# Tuning an antibody Fv against an HxlR-type helix-turn-helix protein

The binder covers a helix rich in charged side chains, the strands beside it and a nearby loop. The target is an HTH hxlR-type domain-containing protein from the Terrabacteria group. All structures and binding changes here come from computation, not measurement.

Target sequence: MSDPICPGSIERLLEILEGKWTLLLLRHLFNGVKRFGELRRALHPISPKTLTDRLRLLEEREIVTRTVYSEVPLHVEYQLTERGRRLEPIFIAMGVWVQSDASDPKNEPVSKSLSS

Starting Fv: VH: EVQLQESGPSLVKPSQTLSLTCSVTGDSIRLRDLSWIRKFPGNKLEYMGYIYHNDKTKYHPSLKSRISITRDTSKNQHYLQLSSVTTEDTATYYCANYSLEYWGEGTLVTVSA VL: DIVLTQSPATLSVTPGDSVSLSCRASQSVMVFLHWYQQKSHESPRLLIKYAYAKESGIPSRFSGSGSGTDFTLSINSVETEDFGMYFCQQSNERPFTFGGGTKLEIK

A model of the two together, with the target as the first chain:
């Protein structure tokens, strides 16, 4: 409760979460299993190469798993691992902060009632 | 919309294997992984185990020698097998997703002679 | 195994009362603590995940707080539809475990 944020902890987390595309990609994966095309459309205008590189990094870091289903046509699915799912409270906290910031009277347009 | 429904026999004799099916309808691709939970008489809940979309499983240690969770993706079905049951395995059995956000209706299984 | 102890076991109240339900973990579960409601003849319903985050469609009268070992579910101005069982569940460490439940009943 009163422990300070450890600097080494942030750096270790950044090895996984660095870059806006990584955060946005993970946000969509909290909603369940996704195919590559779904992610590309959701993250437009991400390039296919960037998306591939990010998914590969997350797979290497054991945050995401990739499963190939033997169907015709072949289809590939991505899902968060248990390790990856443990990141969700961090993303929820970011959302709470954003919602709180948008509701603060100081951040409303001047014409409404700000006094700062 | 996702729906989960458990099915199987409601009565099982001691020493037999309890076998249940969870059928997934709606957006079934989102639920290729599932958890099984049971509720004992007296309102005690137990998280029994989980199967990943790659068929890797994680079981409650007390059940590890008796439990098997499997799936058939072509039928959108998941299966629970619990061997060597006793009357202490009498419970309502549920399937649910990982985050326990979506639950089946539950099916009561009674173990008695 | 992490033991979750819920108190009180039964809470008898009149609609309109405000209540707090307690869940205490035998060791820290950080924020990996979730709250469920189960009414008679229904499946459990996820109310709050990660100690405080309300699920979509959950009324504003429900709120959650705590971290580590001590957690609280609060219901401001209980409504008749709120009576039933409430369970906490931890997902910090396997095996994932549930509390014994609190029955919220009409006085």
């Amino acid at each position: 409760m009163s422990d300070p944020i450890c600097p080494g902890s942030i750096e270790r987390l950044l090895e996984i979460l660095e870059g806006k595309w990584t955060l946005l990609l993970l946000r969509h994966l909290f909603n369940g299993v996704k195919r590559f095309g779904e992610l590309r459309r959701a993250l437009h205008p991400i390039s296919p190469k960037t998306l591939t590189d990010r998914l590969r990094l997350l797979e290497e870091r054991e945050i995401v798993t990739r499963t190939v289903y033997s169907e015709v046509p072949l289809h590939v699915e991505y899902q968060l691992t248990e390790r990856g799912r443990r990141l969700e409270p961090i993303f929820i906290a970011m959302g709470v902060w954003v919602q709180s910031d948008a509701s603060d009277p100081k951040n409303e347009p001047v014409s409404k009632s700000l006094s700062s | 919309e996702v729906q989960l429904q458990e099915s199987g026999p409601s009565l099982v004799k001691p020493s037999q294997t309890l076998s249940l099916t969870c059928s997934v309808t709606g957006d079934s691709i989102r639920l290729r992984d599932l958890s099984w939970i049971r509720k004992f008489p007296g309102n005690k809940l137990e998280y029994m185990g989980y199967i990943y979309h790659n068929d890797k499983t994680k079981y409650h240690p007390s059940l590890k020698s008796r439990i098997s969770i499997t799936r058939d993706t072509s039928k959108n079905q998941h299966y629970l097998q619990l061997s060597s049951v006793t009357t202490e395995d009498t419970a309502t059995y549920y399937c649910a997703n990982y985050s326990l956000e979506y639950w089946g209706e539950g099916t009561l299984v009674t173990v008695s002679a | 195994d992490i033991v979750l102890t819920q108190s009180p076991a039964t809470l008898s109240v009149t609609p309109g009362d405000s209540v707090s339900l307690s869940c205490r973990a035998s060791q820290s579960v950080m924020v990996f603590l979730h709250w469920y409601q189960q009414k008679s003849h229904e499946s459990p319903r996820l109310l709050i995940k990660y100690a405080y985050a309300k699920e979509s469609g959950i009324p504003s009268r429900f709120s959650g707080s705590g971290s580590g070992t001590d957690f609280t579910l609060s219901i401001n101005s209980v409504e008749t539809e709120d009576f039933g069982m409430y369970f906490c569940q931890q997902s910090n460490e396997r095996p994932f475990t549930f509390g014994g439940g609190t029955k919220l009943e009409i006085k």

Binder residues are marked HC (heavy chain) or LC (light chain), and unmarked residues are the target's. Numbering is sequential along each chain. Each variant is built on and compared with the template, the best design so far.

## CDR-H2 and the strands

The first variant swaps HC His53, which rests against Gln79, to Glu. The predicted effect is positive, and this becomes the template. HC Glu53 lies against Thr81, while HC Asp33 loses its salt bridge to Arg85. These contacts don't readily explain the gain.

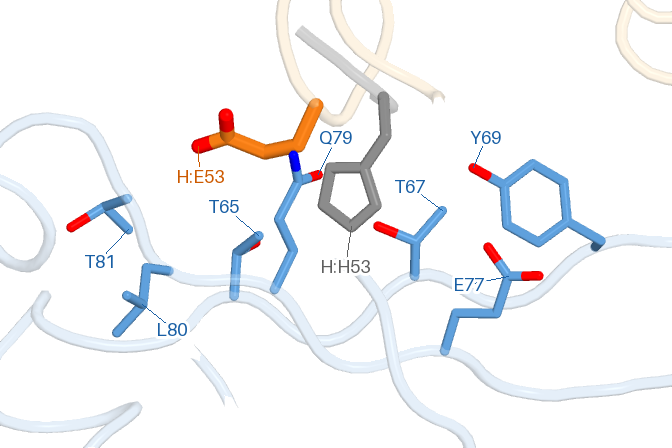
HC His53 to Glu near Gln79 and Thr81, with the old side chain gray, the new one orange and target residues blue. The close-ups each come from a single predicted structure, whose polar contacts are dashed; the description keeps to bonds found in a majority of the models.

Next come HC Asn54 to Lys, HC Ser99 to Gln and LC Lys54 to Arg. HC Asn54 hydrogen-bonds to Thr65 and Thr67, HC Ser99 grazes Arg85, and LC Lys54 has no regular partner. The variant is superior by the score, so all three swaps stay.

HC Lys54 bonds to the Arg66 backbone, HC Gln99 bonds to Arg85, and LC Arg54 remains unengaged. The HC Asp33 salt bridge returns, though HC Tyr52 lets go of Leu80 and Thr81. A better hold on Arg85 may contribute, but no swap is isolated.

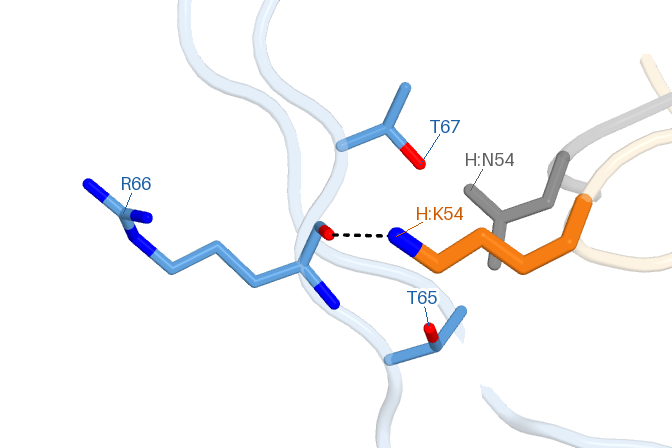
HC Asn54 to Lys beside Thr65, Arg66 and Thr67.

## Along the charged helix

LC Asn92, in CDR-L3, hydrogen-bonds to Arg86 through both backbone and side chain. Swapping it to Gly leaves predicted binding about level, and the template stands. The backbone bond survives and LC Ser91 adds its own, so main-chain contacts may suffice here.

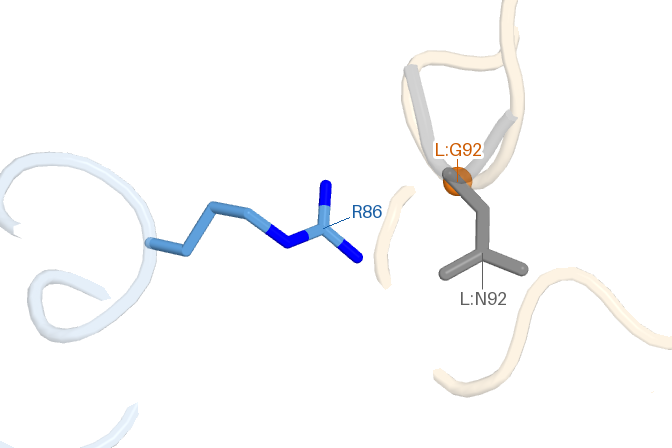
LC Asn92 to Gly beside Arg86.

LC Tyr50 to Gly replaces a CDR-L2 ring that bonds to Glu88 and lies across Glu88, Pro89 and Ile92. The calculation strongly disfavors it, and no reliable binding pose emerges. Tyrosine probably anchors this area by covering nonpolar surface while offering the carboxylate a hydroxyl. The swap is dropped.

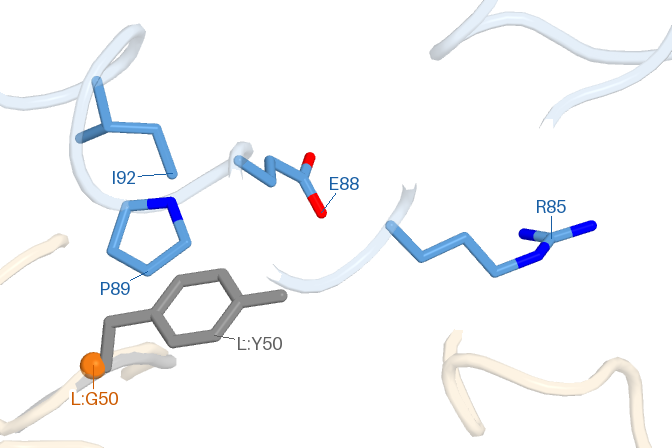
LC Tyr50 to Gly, laid onto the template's pose, near Glu88, Pro89 and Ile92.

HC Tyr50, in CDR-H2, leans on Glu82 and hydrogen-bonds to it. Changing it to Phe gives a far poorer predicted binder, which is set aside. The ring now only brushes Glu82, and HC Gln99 loses its bond to Arg85. Since only a hydroxyl is removed, its bond to the carboxylate likely holds this region in place.

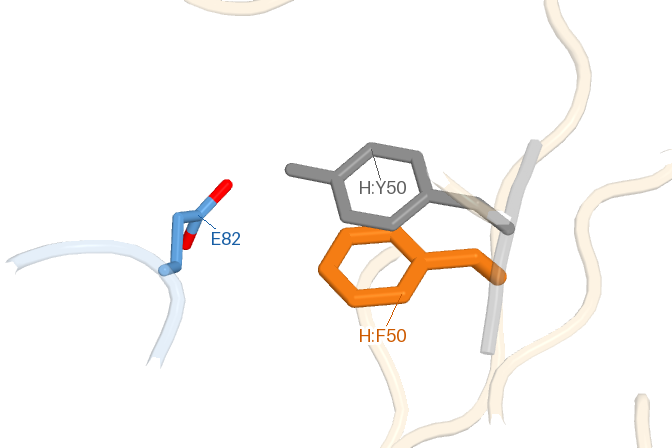
HC Tyr50 to Phe beside Glu82.

## The CDR-H1 edge and the neighboring helix contacts

Another variant pairs HC Ile29 to Arg with LC Met30 to Gly. The isoleucine sits against Val33, and the methionine skims Arg86. The pair is expected to help, and both enter the template.

HC Arg29 keeps the Val33 contact, adds a backbone-to-backbone bond there and forms a salt bridge with Glu38, though it nears the like-charged Arg35. LC Gly30 has no lasting contact, while the LC Ser91 backbone bonds to Arg86. Either swap could be responsible.

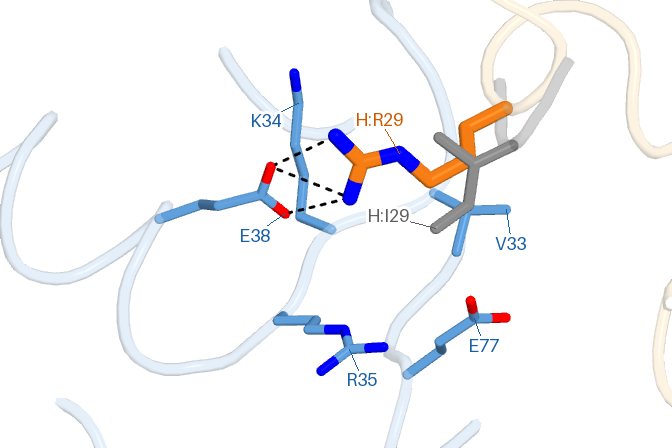
HC Ile29 to Arg near Val33, Arg35 and Glu38.

HC Arg30 to His, LC Tyr50 to Thr and LC Tyr52 to Glu are tried together. HC Arg30 touches and bonds to Asn31, LC Tyr50 covers Glu88, Pro89 and Ile92, and LC Tyr52 lightly meets the helix from Pro89 to Val96. The predicted effect is strongly negative, so the template stays. The pose shifts, and none of the new residues holds a contact. Losing LC Tyr50 is a plausible cause, given the glycine result, but the others may share the blame.

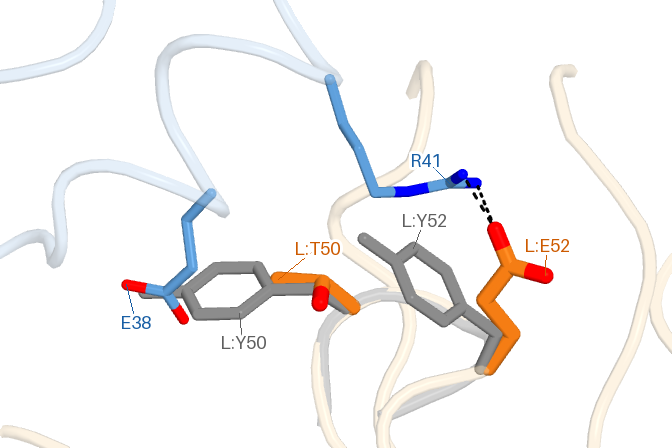
LC Tyr50 to Thr and LC Tyr52 to Glu, with the old binder laid onto the new pose, near Glu38 and Arg41.

Then come HC Asp33 to His and HC Tyr98 to Phe. The aspartate bonds to Gln79 and pairs with Arg85; the CDR-H3 tyrosine bonds to Glu82 and lies against Glu82 and Arg85. This variant is far inferior by the score and is discarded. HC His33 keeps the Gln79 bond but not the salt bridge, and HC Phe98 touches Glu82 without bonding. Both charged target residues lose a polar partner, and either loss could matter.

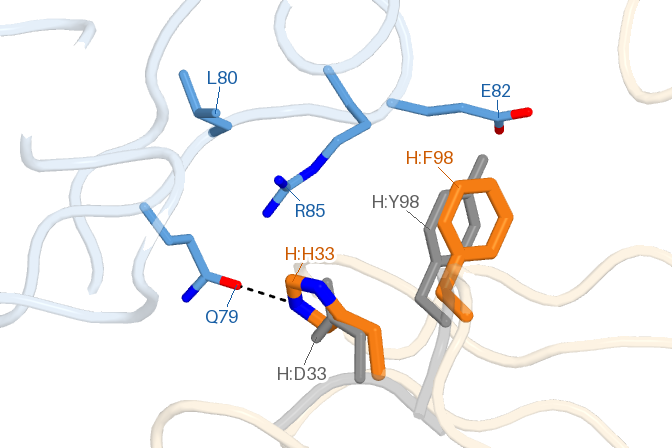
HC Asp33 to His and HC Tyr98 to Phe among Gln79, Glu82 and Arg85.

HC Arg29 to Gly removes the side chain that meets Val33 and Glu38 near Arg35. The calculation shows no real preference, so arginine remains. Glycine keeps the backbone bond to Val33. The Glu38 salt bridge therefore seems to add little overall, perhaps because repulsion from Arg35 offsets it.

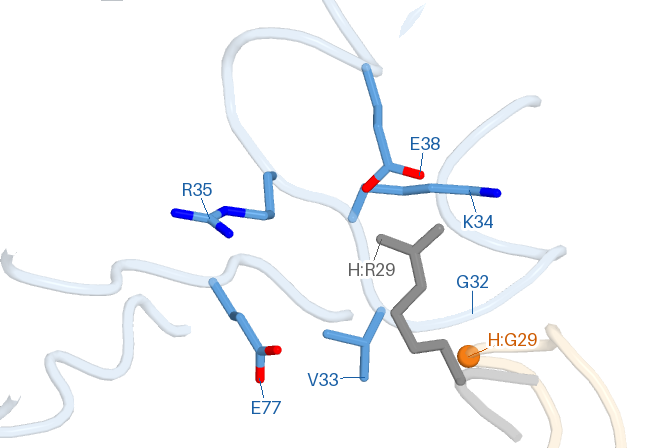
HC Arg29 to Gly near Val33, Arg35 and Glu38.

## The aromatic residues facing the helix and their neighbors

LC Phe32, in CDR-L1, rests on Arg86 and Pro89. Swapping it to Tyr is predicted to be roughly neutral and is not kept. The ring holds its contacts and gains a bond to the Arg86 backbone, which may only repay the cost of taking the hydroxyl out of water.

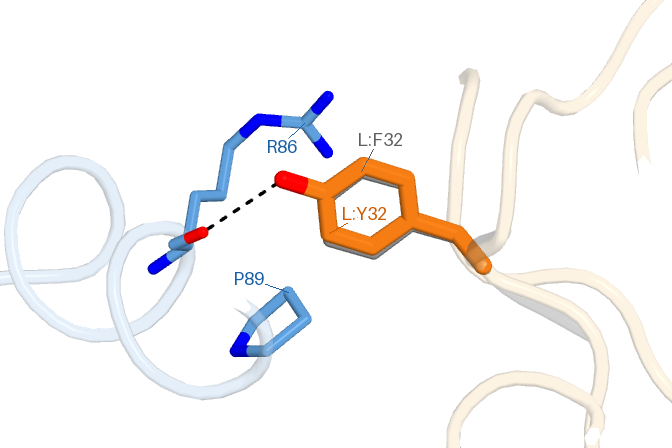
LC Phe32 to Tyr beside Arg86 and Pro89.

The next variant combines HC Arg30 to Lys, HC Tyr98 to Gly and LC Arg94 to Asn. The old residues bond to Asn31, engage Glu82 and Arg85, and form a salt bridge with Glu82, respectively. The combination is expected to hurt badly and is rejected. HC Lys30 just grazes Asn31 and Gly32, and the other two disengage. HC Lys58 picks up Glu82, but HC Asp33 loses Arg85. The missing HC Tyr98 ring is a likely, though unproven, contributor.

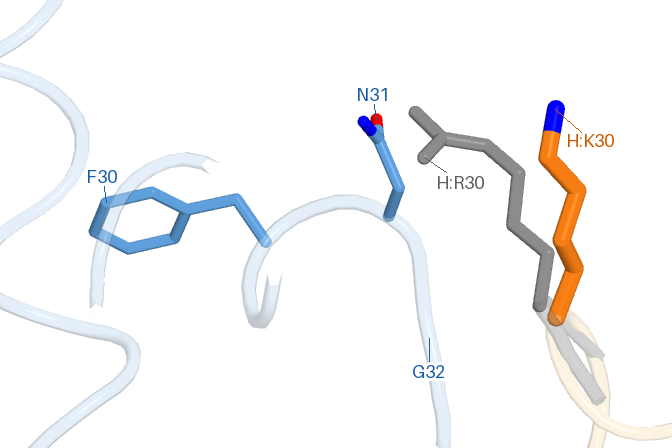
HC Arg30 to Lys near Phe30, Asn31 and Gly32.

HC Tyr50 to Asp, HC Tyr98 to Asp and LC Tyr50 to Trp together replace the tyrosines bonding to Glu82 and Glu88. The result is a much poorer predicted binder, and the template holds. HC Asp50 has no stable contact, and HC Asp98 scarcely reaches Arg85. LC Trp50 covers the same patch without bonding to Glu88, and the salt bridges from LC Lys49 to Glu88 and HC Asp33 to Arg85 disappear. Carboxylates near Glu82 probably repel it, besides removing its hydrogen-bond donors.

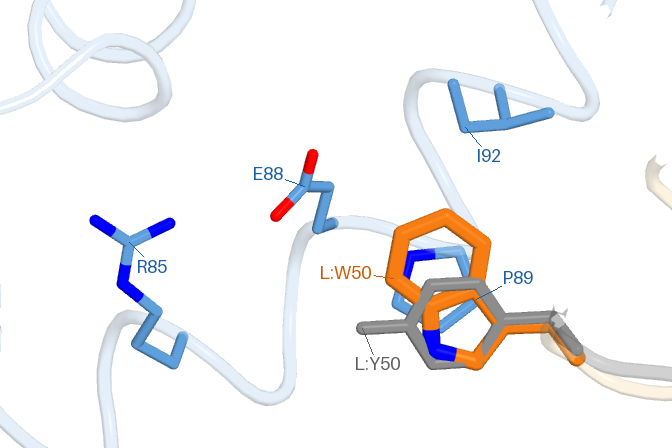
LC Tyr50 to Trp over Glu88, Pro89 and Ile92.

Another set is HC Tyr52 to Gly, LC Tyr50 to Leu and LC Ser91 to Pro. HC Tyr52 flanks Glu82, LC Tyr50 spans Glu88 to Ile92, and the LC Ser91 backbone bonds to Arg86. The set is heavily disfavored by the calculation and is dropped. LC Leu50 retains Pro89 and Ile92 but not Glu88, while the glycine and proline lose touch. LC Phe32 also leaves Arg86, and the LC Asn92 backbone bond goes. The damage probably has several sources.

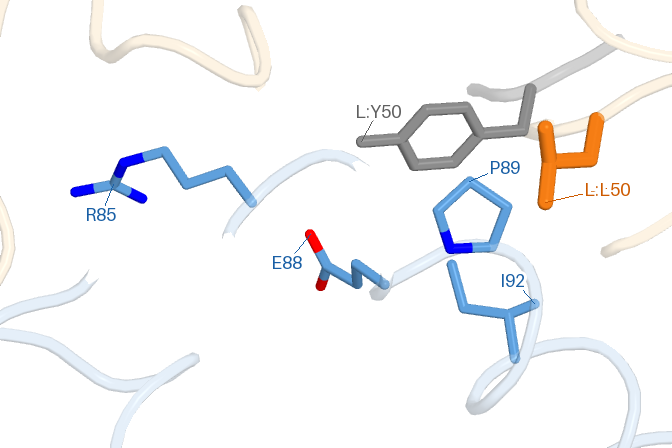
LC Tyr50 to Leu near Glu88, Pro89 and Ile92.

## Around Glu82

HC Tyr52 to Ser, on its own, replaces the ring flanking Glu82. The predicted effect is sharply negative, so tyrosine stays. Serine makes no lasting contact, and HC Glu53 loses its bond to the Glu82 backbone. The ring's bulk likely both covers Glu82 and positions CDR-H2, which would also fit the glycine variant.

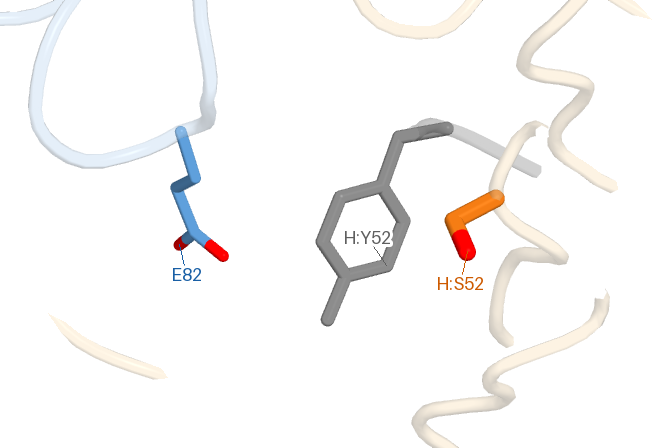
HC Tyr52 to Ser beside Glu82.

LC Arg94 to Asn, now alone, replaces a salt-bridge partner of Glu82. It scores about even with the template, which is retained. Asparagine disengages and LC Ser91 loses its Arg86 bond, but HC Lys58 pairs with Glu82, apparently compensating. This points to the HC swaps as the trouble in the earlier variant containing LC Asn94.

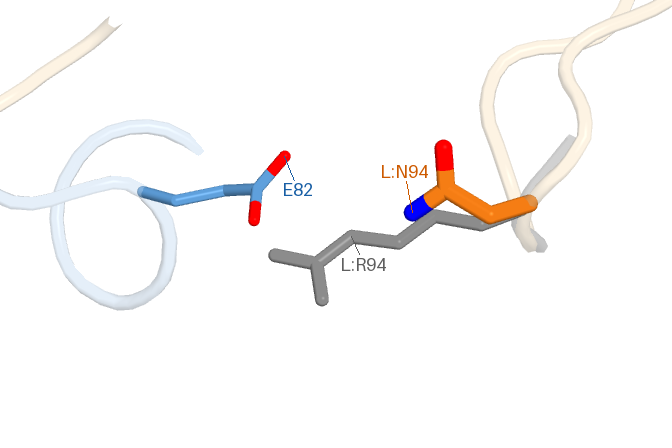
LC Arg94 to Asn beside Glu82.

## What the target wants

The best design carries HC Arg29, Glu53, Lys54 and Gln99 with LC Gly30 and Arg54. It is a far better predicted binder than the start, with a confidently modelled interface.

Final Fv: VH: EVQLQESGPSLVKPSQTLSLTCSVTGDSRRLRDLSWIRKFPGNKLEYMGYIYEKDKTKYHPSLKSRISITRDTSKNQHYLQLSSVTTEDTATYYCANYQLEYWGEGTLVTVSA VL: DIVLTQSPATLSVTPGDSVSLSCRASQSVGVFLHWYQQKSHESPRLLIKYAYARESGIPSRFSGSGSGTDFTLSINSVETEDFGMYFCQQSNERPFTFGGGTKLEIK

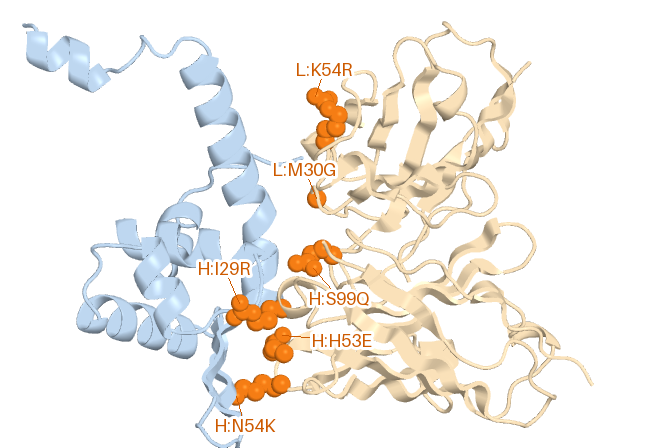
The final complex, with the target pale blue, the binder pale orange and side chains that differ from the start as orange spheres.

The predictions favor tyrosines along the charged helix: HC Tyr50 for its hydroxyl bond to Glu82, HC Tyr52 for its bulk beside that residue, and LC Tyr50 for bonding to Glu88 while covering Pro89 and Ile92. They also favor Glu at HC position 53. HC Tyr98 at Glu82 and HC Asp33 and Gln99 at Arg85 look worth keeping, though that evidence comes from combined swaps.

The calculation is more tolerant at HC position 29 and LC position 92, where backbone bonds persist with glycine. LC position 32 takes Phe or Tyr, and LC Arg94 appears replaceable when another cation reaches Glu82. The predictions argue against shrinking the central tyrosines, removing their bonds to the glutamates and, more tentatively, putting aspartates in place of the rings around Glu82.